Researcher: The target is a PadR family transcriptional regulator from Xanthomonadales, with this sequence: MMSHEDNSLGAARRSQLLKGLAELAVLSAMRDGPQYGLSIVDRLKQEAGLDVAEGSIYPLLHRLEKAGSVRAEWLLVDGERPRKYYELTDSGRSDLAAVTNEWSRISRSLTEFLQRRVRHDAK

The starting binder is a nanobody, numbered sequentially along its chain: QVQLQESGGGLVQPGGSLRLSCAASGFTSSILAMRWYRQAPGEEREFVAFIFVVNGRTNYADSVKGRFTISRDNGKNTLYLQMNSLKPEDTAVYFCVADTPDRPMSWGQGTQVTVSS

The predicted pose of the binder on its target:
Amino acid sequence: MMSHEDNSLGAARRSQLLKGLAELAVLSAMRDGPQYGLSIVDRLKQEAGLDVAEGSIYPLLHRLEKAGSVRAEWLLVDGERPRKYYELTDSGRSDLAAVTNEWSRISRSLTEFLQRRVRHDAK
Amino acid sequence: QVQLQESGGGLVQPGGSLRLSCAASGFTSSILAMRWYRQAPGEEREFVAFIFVVNGRTNYADSVKGRFTISRDNGKNTLYLQMNSLKPEDTAVYFCVADTPDRPMSWGQGTQVTVSS
């Protein structure tokens, strides 16, 4: 009887690979206009496969706001809890485009490197 | 639950104008914001415009800034999208969406806009 545990190791490796992409993911979550904080967390989980702890997302949003990439507004509706909405500024949209382009370049180059280089010849 | 019904779609020539309407009913007092999205055949859904209910502040996709205007009639719970200087690229099904405190957001059925000569 052999025992093994690959699922938790695979999940840890996936998490580590995605760790550097949180800013791109958060900016992208606001591409479709303003979002409130819990909707950003949910979109990252559902659409990007990124489990961002609630305690991690708000410091990131604060940093983006301070940098001018994001602005925030409190919305108060009678009988409802207040919601803080976040949206991309014009600078934030430029940041999203730049980071997306850089990711595309990096991911394409790395994928080609990781696949066997059929054209590569030691000759 | 909020129910949304779009209307006002149709065929229009390039350079023309069209106004879409979206009637909201049900628990409309819980609506935080309203939006327009559009989807062309074979394409992903695309954000068009956004309006906060409380203060009327708006936000637009770059592709429509200066040409489209989102507005709302609080007394009738009706959302509008005025579309001017229409281009063939604006051809799509347009959806009205309401942000509520709970999830998911409420979506309308869509109305077809076709810009063609």
């Amino acid at each position: 009887m052999m025992s093994h545990e690959d699922n938790s190791l695979g999940a840890a490796r996936r998490s580590q690979l995605l760790k550097g992409l949180a800013e791109l993911a958060v900016l992208s979550a606001m591409r479709d206009g303003p979002q409130y904080g819990l909707s950003i967390v949910d979109r990252l989980k559902q659409e990007a496969g990124l489990d961002v702890a609630e305690g991690s997302i708000y410091p990131l949003l604060h940093r983006l706001e301070k940098a001018g990439s994001v602005r925030a507004e409190w919305l108060l509706v009678d009988g409802e809890r207040p919601r803080k909405y976040y949206e991309l500024t014009d600078s934030g949209r430029s940041d999203l485009a730049a980071v997306t382009n850089e990711w595309s370049r990096i991911s394409r180059s790395l994928t080609e490197f990781l696949q066997r280089r059929v054209r590569h010849d030691a000759k | 639950q909020v129910q949304l019904q779009e209307s006002g779609g149709g065929l229009v020539q390039p350079g023309g104008s069209l106004r879409l309407s979206c009637a909201a009913s049900g628990f409309t007092s819980s609506i935080l914001a309203m939006r327009w999205y559009r989807q062309a055949p074979g394409e992903e859904r695309e954000f068009v415009a956004f309006i906060f209910v409380v203060n009327g502040r708006t936000n637009y996709a770059d592709s429509v800034k200066g040409r489209f205007t989102i507005s709302r009639d609080n007394g009738k719970n009706t959302l509008y999208l005025q579309m001017n200087s229409l281009k063939p690229e604006d051809t799509a099904v347009y959806f009205c969406v309401a942000d509520t405190p709970d999830r998911p957001m409420s979506w309308g059925q869509g109305t077809q806009v076709t810009v063609s000569s």

Modeller: All structures and binding outcomes here are computer predictions, and none comes from an assay.

Researcher: The first mutant has S to A at position 30 in CDR1, R to S at 57 in CDR2, and P to A at 101 and R to K at 103 in CDR3. What do the original residues touch?

Modeller: S30 grazes target E80, and R57 forms salt bridges with target E73 and E87, near the like-charged R71. P101 rests on target E80 and hydrogen-bonds through its backbone to target Y36, which R103 brushes. Computed binding holds about level, so the parent sequence stays. S57 has no lasting contact, but A30 and A101 make backbone hydrogen bonds to target E80 and R83, respectively, perhaps compensating.

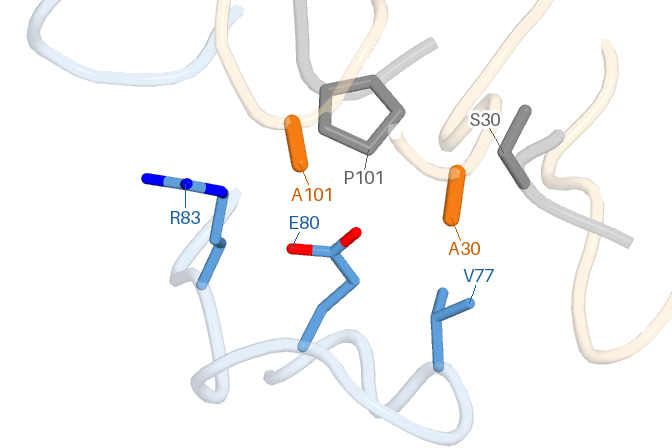
Binder mutations P101A and S30A near target V77, E80 and R83, with old side chains gray, new ones orange and target residues blue. These views use one predicted model apiece and draw its polar contacts as dashes; some don't hold up in repeat predictions, and the text doesn't count them.

Researcher: What about D to S at position 99, in CDR3?

Modeller: D99 hydrogen-bonds to Y85, on a target strand. Computed binding goes down, and the mutant has no reliable placement. Serine may be too short to reach that tyrosine.

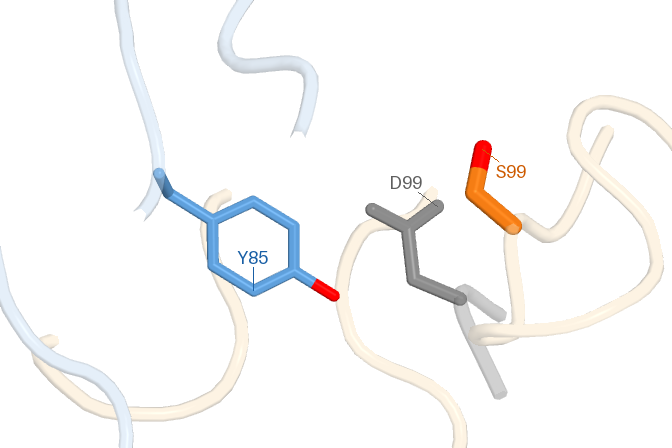
Binder mutation D99S beside target Y85.

Researcher: And F to S at position 50, in CDR2, with R to K at 103?

Modeller: F50 lies against target P34 and Y85, while R103 only skims target Y36. The pair lowers computed binding and leaves the docking uncertain. Losing the ring's nonpolar surface is the likelier cause, since K103 was tolerated earlier, though neither mutation is isolated.

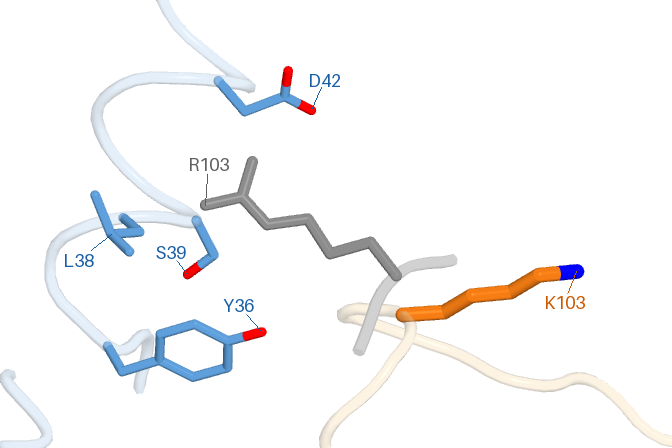
Binder mutation R103K, laid onto the parent's pose, near target Y36, L38, S39 and D42.

Researcher: Next is V to S at position 54, in CDR2, with R to N at 103.

Modeller: V54 leans on target L75, and R103 has its faint contact with target Y36. Computed binding is essentially unchanged, and the parent stays. S54 and N103 only brush those same partners, suggesting that neither original side chain contributes much here.

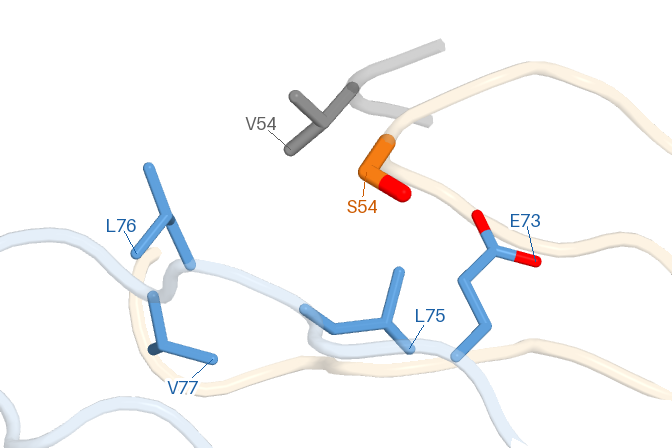
Binder mutation V54S near target E73, L75, L76 and V77.

Researcher: What does M to W at position 105, in CDR3, do?

Modeller: M105 has no consistent contact with the target. With tryptophan, computed binding goes up sharply, and this becomes the parent sequence. W105 lies against target Q35 and the helix residues S39, D42 and R43, hydrogen-bonding to the backbone of S39. Its broad, rigid ring probably covers surface that flexible methionine leaves unused. Binder D102 also gains a salt bridge with target R83.

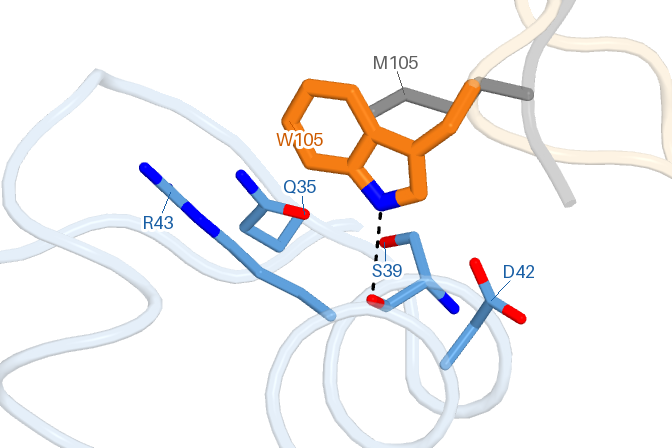
Binder mutation M105W, with the old binder laid onto the new pose, near target Q35, S39, D42 and R43.

Researcher: Now take R to W at position 35, in CDR1, and D to N at 99.

Modeller: R35 hydrogen-bonds to the backbone of target P34. D99 sits against target Y36 and bonds to target Y85. Computed binding rises, and both mutations enter the parent sequence. W35 bonds to the backbone of target D32 and rests on target Q35, while N99 keeps the aspartate's contacts without its charge. Binder W105 adds backbone bonds to target D42 and Q46. A snugger fit along the loop and helix may explain the gain, but neither mutation can be credited alone.

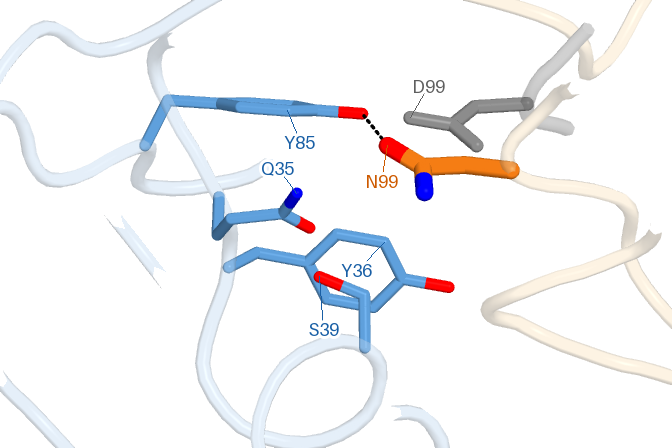
Binder mutation D99N among target Q35, Y36, S39 and Y85.

Researcher: What about F to Y at position 50, F to S at 52, N to L at 55 and T to R at 100?

Modeller: F50 contacts target P34, and F52 covers target P34, L75 and Y85. N55 grazes target E73 and L75, and T100 grazes target Y36. Computed binding drops steeply, with no dependable pose. Stripping the ring from 52 could uncover that nonpolar patch, though any of the mutations may contribute.

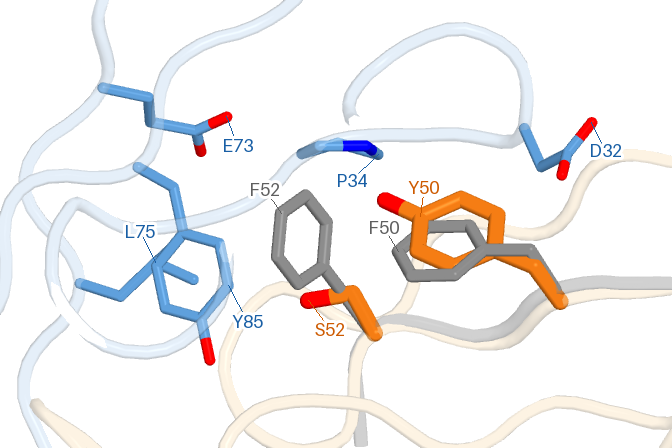
Binder mutations F50Y and F52S, laid onto the parent's pose, near target D32, P34, E73, L75 and Y85.

Researcher: And F to Y at position 50 alone?

Modeller: Starting from that same contact with target P34, computed binding goes down. Y50 spreads over target D32, G33 and P34, but binder W35 loses target Q35 and binder F52 loses target L75. The added hydroxyl seems to displace neighbouring packing.

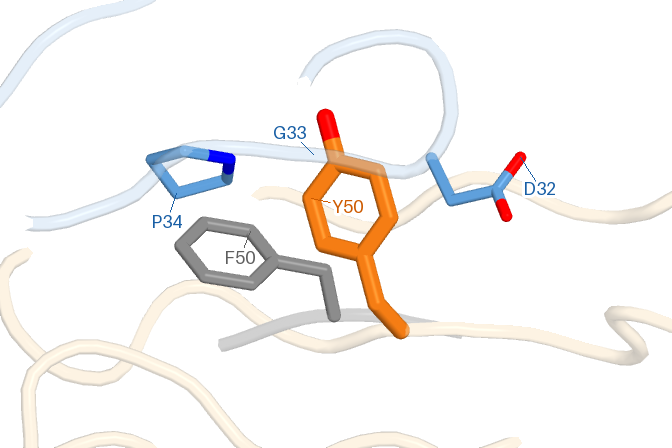
Binder mutation F50Y against target D32, G33 and P34.

Researcher: Suppose we make W to R at position 35 and N to R at 55.

Modeller: W35 engages target D32 and Q35, while N55 hardly reaches target E73 and L75. The result is a large fall in computed binding. R55 forms a salt bridge with target E73 and R35 bonds to the backbone of target P34 again, but binder N99 loses target Y36 and Y85. The tryptophan may help seat its neighbours, although the mutations are not separated.

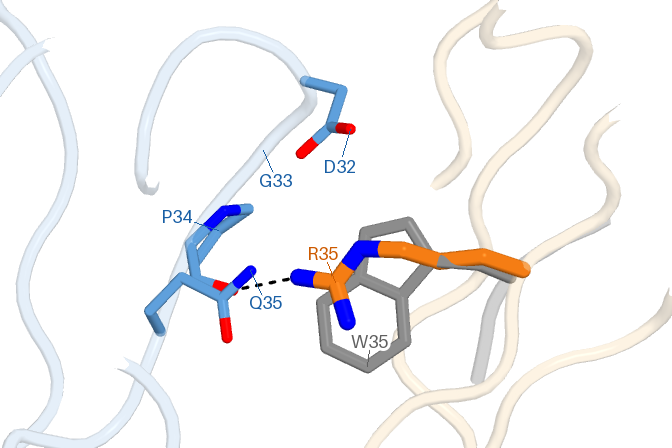
Binder mutation W35R beside target D32, G33, P34 and Q35.

Researcher: How does W to G at position 105 fare?

Modeller: W105 now lies on target Q35, D42 and R43, with hydrogen bonds to target D42, Q46 and E47. Computed binding plunges. Glycine just brushes target D42, and binder N99 again loses its partners, so the ring probably steadies more of CDR3 than its own site.

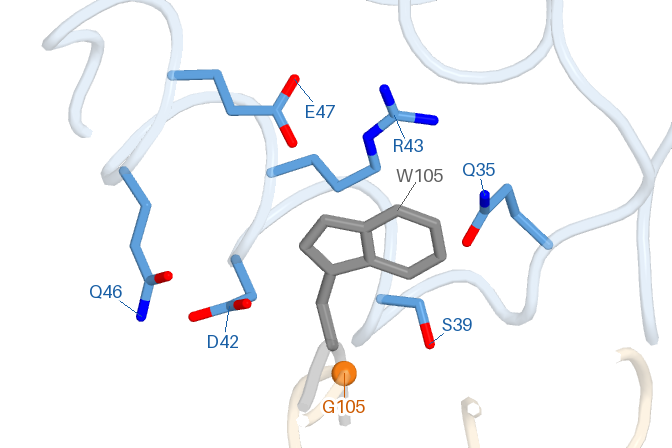
Binder mutation W105G near target Q35, S39, D42, R43, Q46 and E47.

Researcher: Consider W to R at position 35, V to S at 54, N to E at 99 and R to N at 103.

Modeller: W35 holds target D32 and Q35, V54 meets target L75, and N99 engages target Y36 and Y85. R103 now has a salt bridge with target D42. Computed binding goes far down, and no trustworthy pose emerges. S54 and N103 were tolerated earlier, so suspicion falls on the missing tryptophan and the longer, charged glutamate.

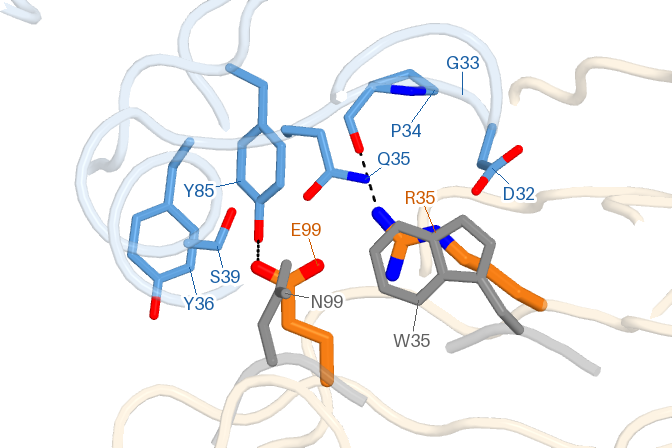
Binder mutations N99E and W35R near target D32, G33, P34, Q35, Y36, S39 and Y85.

Researcher: What of S to I at position 29, L to Y at 32, R to Y at 57 and P to Q at 104?

Modeller: S29 skims target V77, and L32 nestles against target V77, R83 and Y85. R57 pairs with target E73 and E87, and P104 rests on target L38, S39 and D42. This mutant loses heavily in computed binding and cannot be placed with confidence. Crowding at 32 or a looser CDR3 without proline are possibilities, but the cause is unresolved.

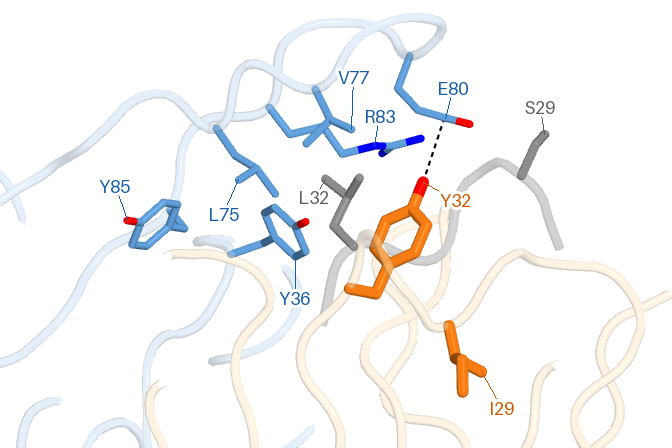
Binder mutations L32Y and S29I near target Y36, L75, V77, E80, R83 and Y85.

Researcher: And T to Y at position 100?

Modeller: T100 makes only glancing contact with target Y36. Down goes computed binding, by a wide margin. Y100 merely grazes target Y36 and S39, while binder L32, F52 and N99 lose target V77, L75 and Y36, respectively. The bulk apparently disturbs the fit without finding a surface of its own.

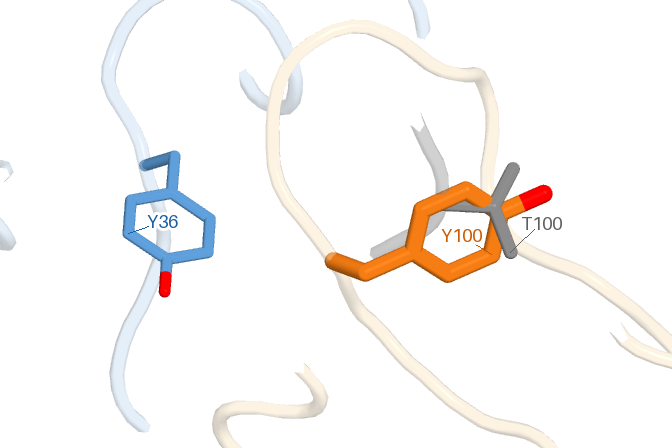
Binder mutation T100Y beside target Y36.

Researcher: Take A to I at position 33, V to S at 54, N to R at 55 and R to N at 103.

Modeller: A33 touches target Y85, V54 sits on target L75, N55 brushes target E73 and L75, and R103 pairs with target D42. Computed binding goes up, and the parent sequence takes all of these mutations. I33 spans target P34 and Y85, and S54 hydrogen-bonds to target E73. R55 and N103 have no stable partner. Fuller nonpolar packing and the new bond plausibly help, though their shares are unknown. R55's presence here also suggests that the earlier fall with R35 and R55 owed more to position 35.

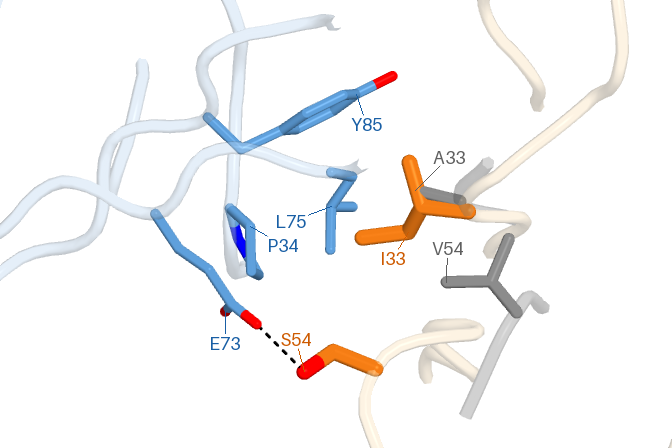
Binder mutations V54S and A33I, with the old binder laid onto the new pose, near target P34, E73, L75 and Y85.

Researcher: What happens with W to Q at position 105?

Modeller: W105 still covers target Q35, D42 and R43 and bonds along that helix. Computed binding falls sharply. Q105 finds no lasting contact, the binder shifts, and its framework residue Y37 loses hydrogen bonds to target D32 and R43. Like methionine and glycine, glutamine presumably lacks the flat surface this site suits.

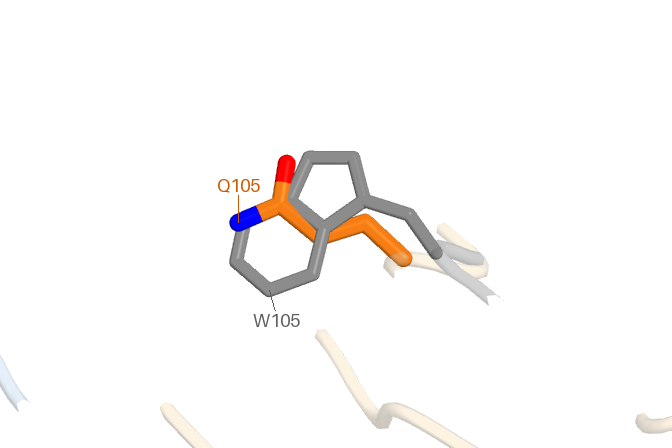
Binder mutation W105Q, with the old binder laid onto the new pose and no target residue close enough to draw.

Researcher: And S to D at position 30?

Modeller: S30 hydrogen-bonds to target E80 and R83. Computed binding barely moves, and the parent stays. D30 bonds to target D78 instead, despite their like charges, so this loop contact seems adaptable.

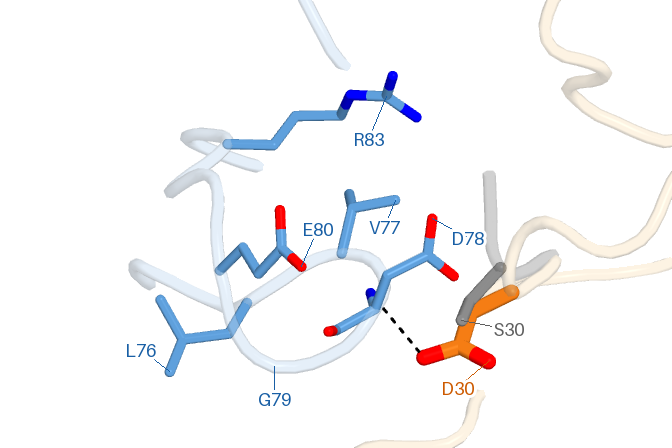
Binder mutation S30D near target L76, V77, D78, G79, E80 and R83.

Researcher: Which design comes out best overall?

Modeller: The one with I33, W35, S54, R55, N99, N103 and W105. Its computed binding is far above the start, and its interface is confidently predicted: QVQLQESGGGLVQPGGSLRLSCAASGFTSSILIMWWYRQAPGEEREFVAFIFVSRGRTNYADSVKGRFTISRDNGKNTLYLQMNSLKPEDTAVYFCVANTPDNPWSWGQGTQVTVSS

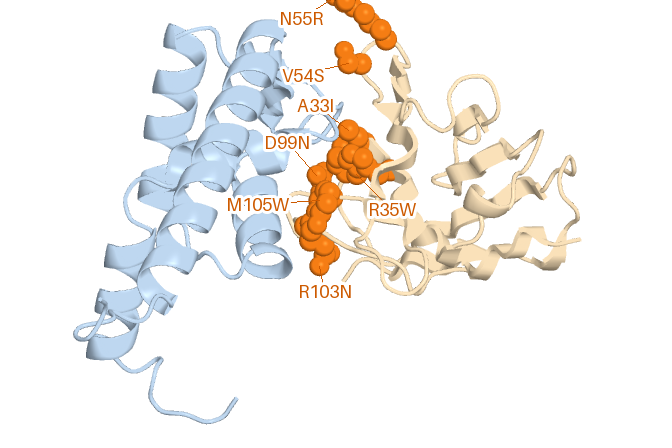
The final complex, with the target pale blue, the binder pale orange and side chains that differ from the start as orange spheres.

Researcher: So what does this target want from a binder?

Modeller: Most clearly, the predictions favor tryptophan at binder position 105, against target Q35 and the helix around D42 and R43. They favor nonpolar cover for target P34, L75, V77 and Y85, supplied by binder L32, I33, F50 and F52, though only 50 is tested alone. Binder W35 and Y37 meet the target loop around D32, with W35 supported only by combined mutations. Position 99 suits a side chain like asparagine or aspartate that can hydrogen-bond to target Y85.

Binder positions 30, 54 and 103 look more forgiving, and salt bridges alone are a poor guide to computed binding. The predictions argue against replacing either interface tryptophan, shortening 99 to serine, adding a hydroxyl to F50, or putting a bulky side chain at 100.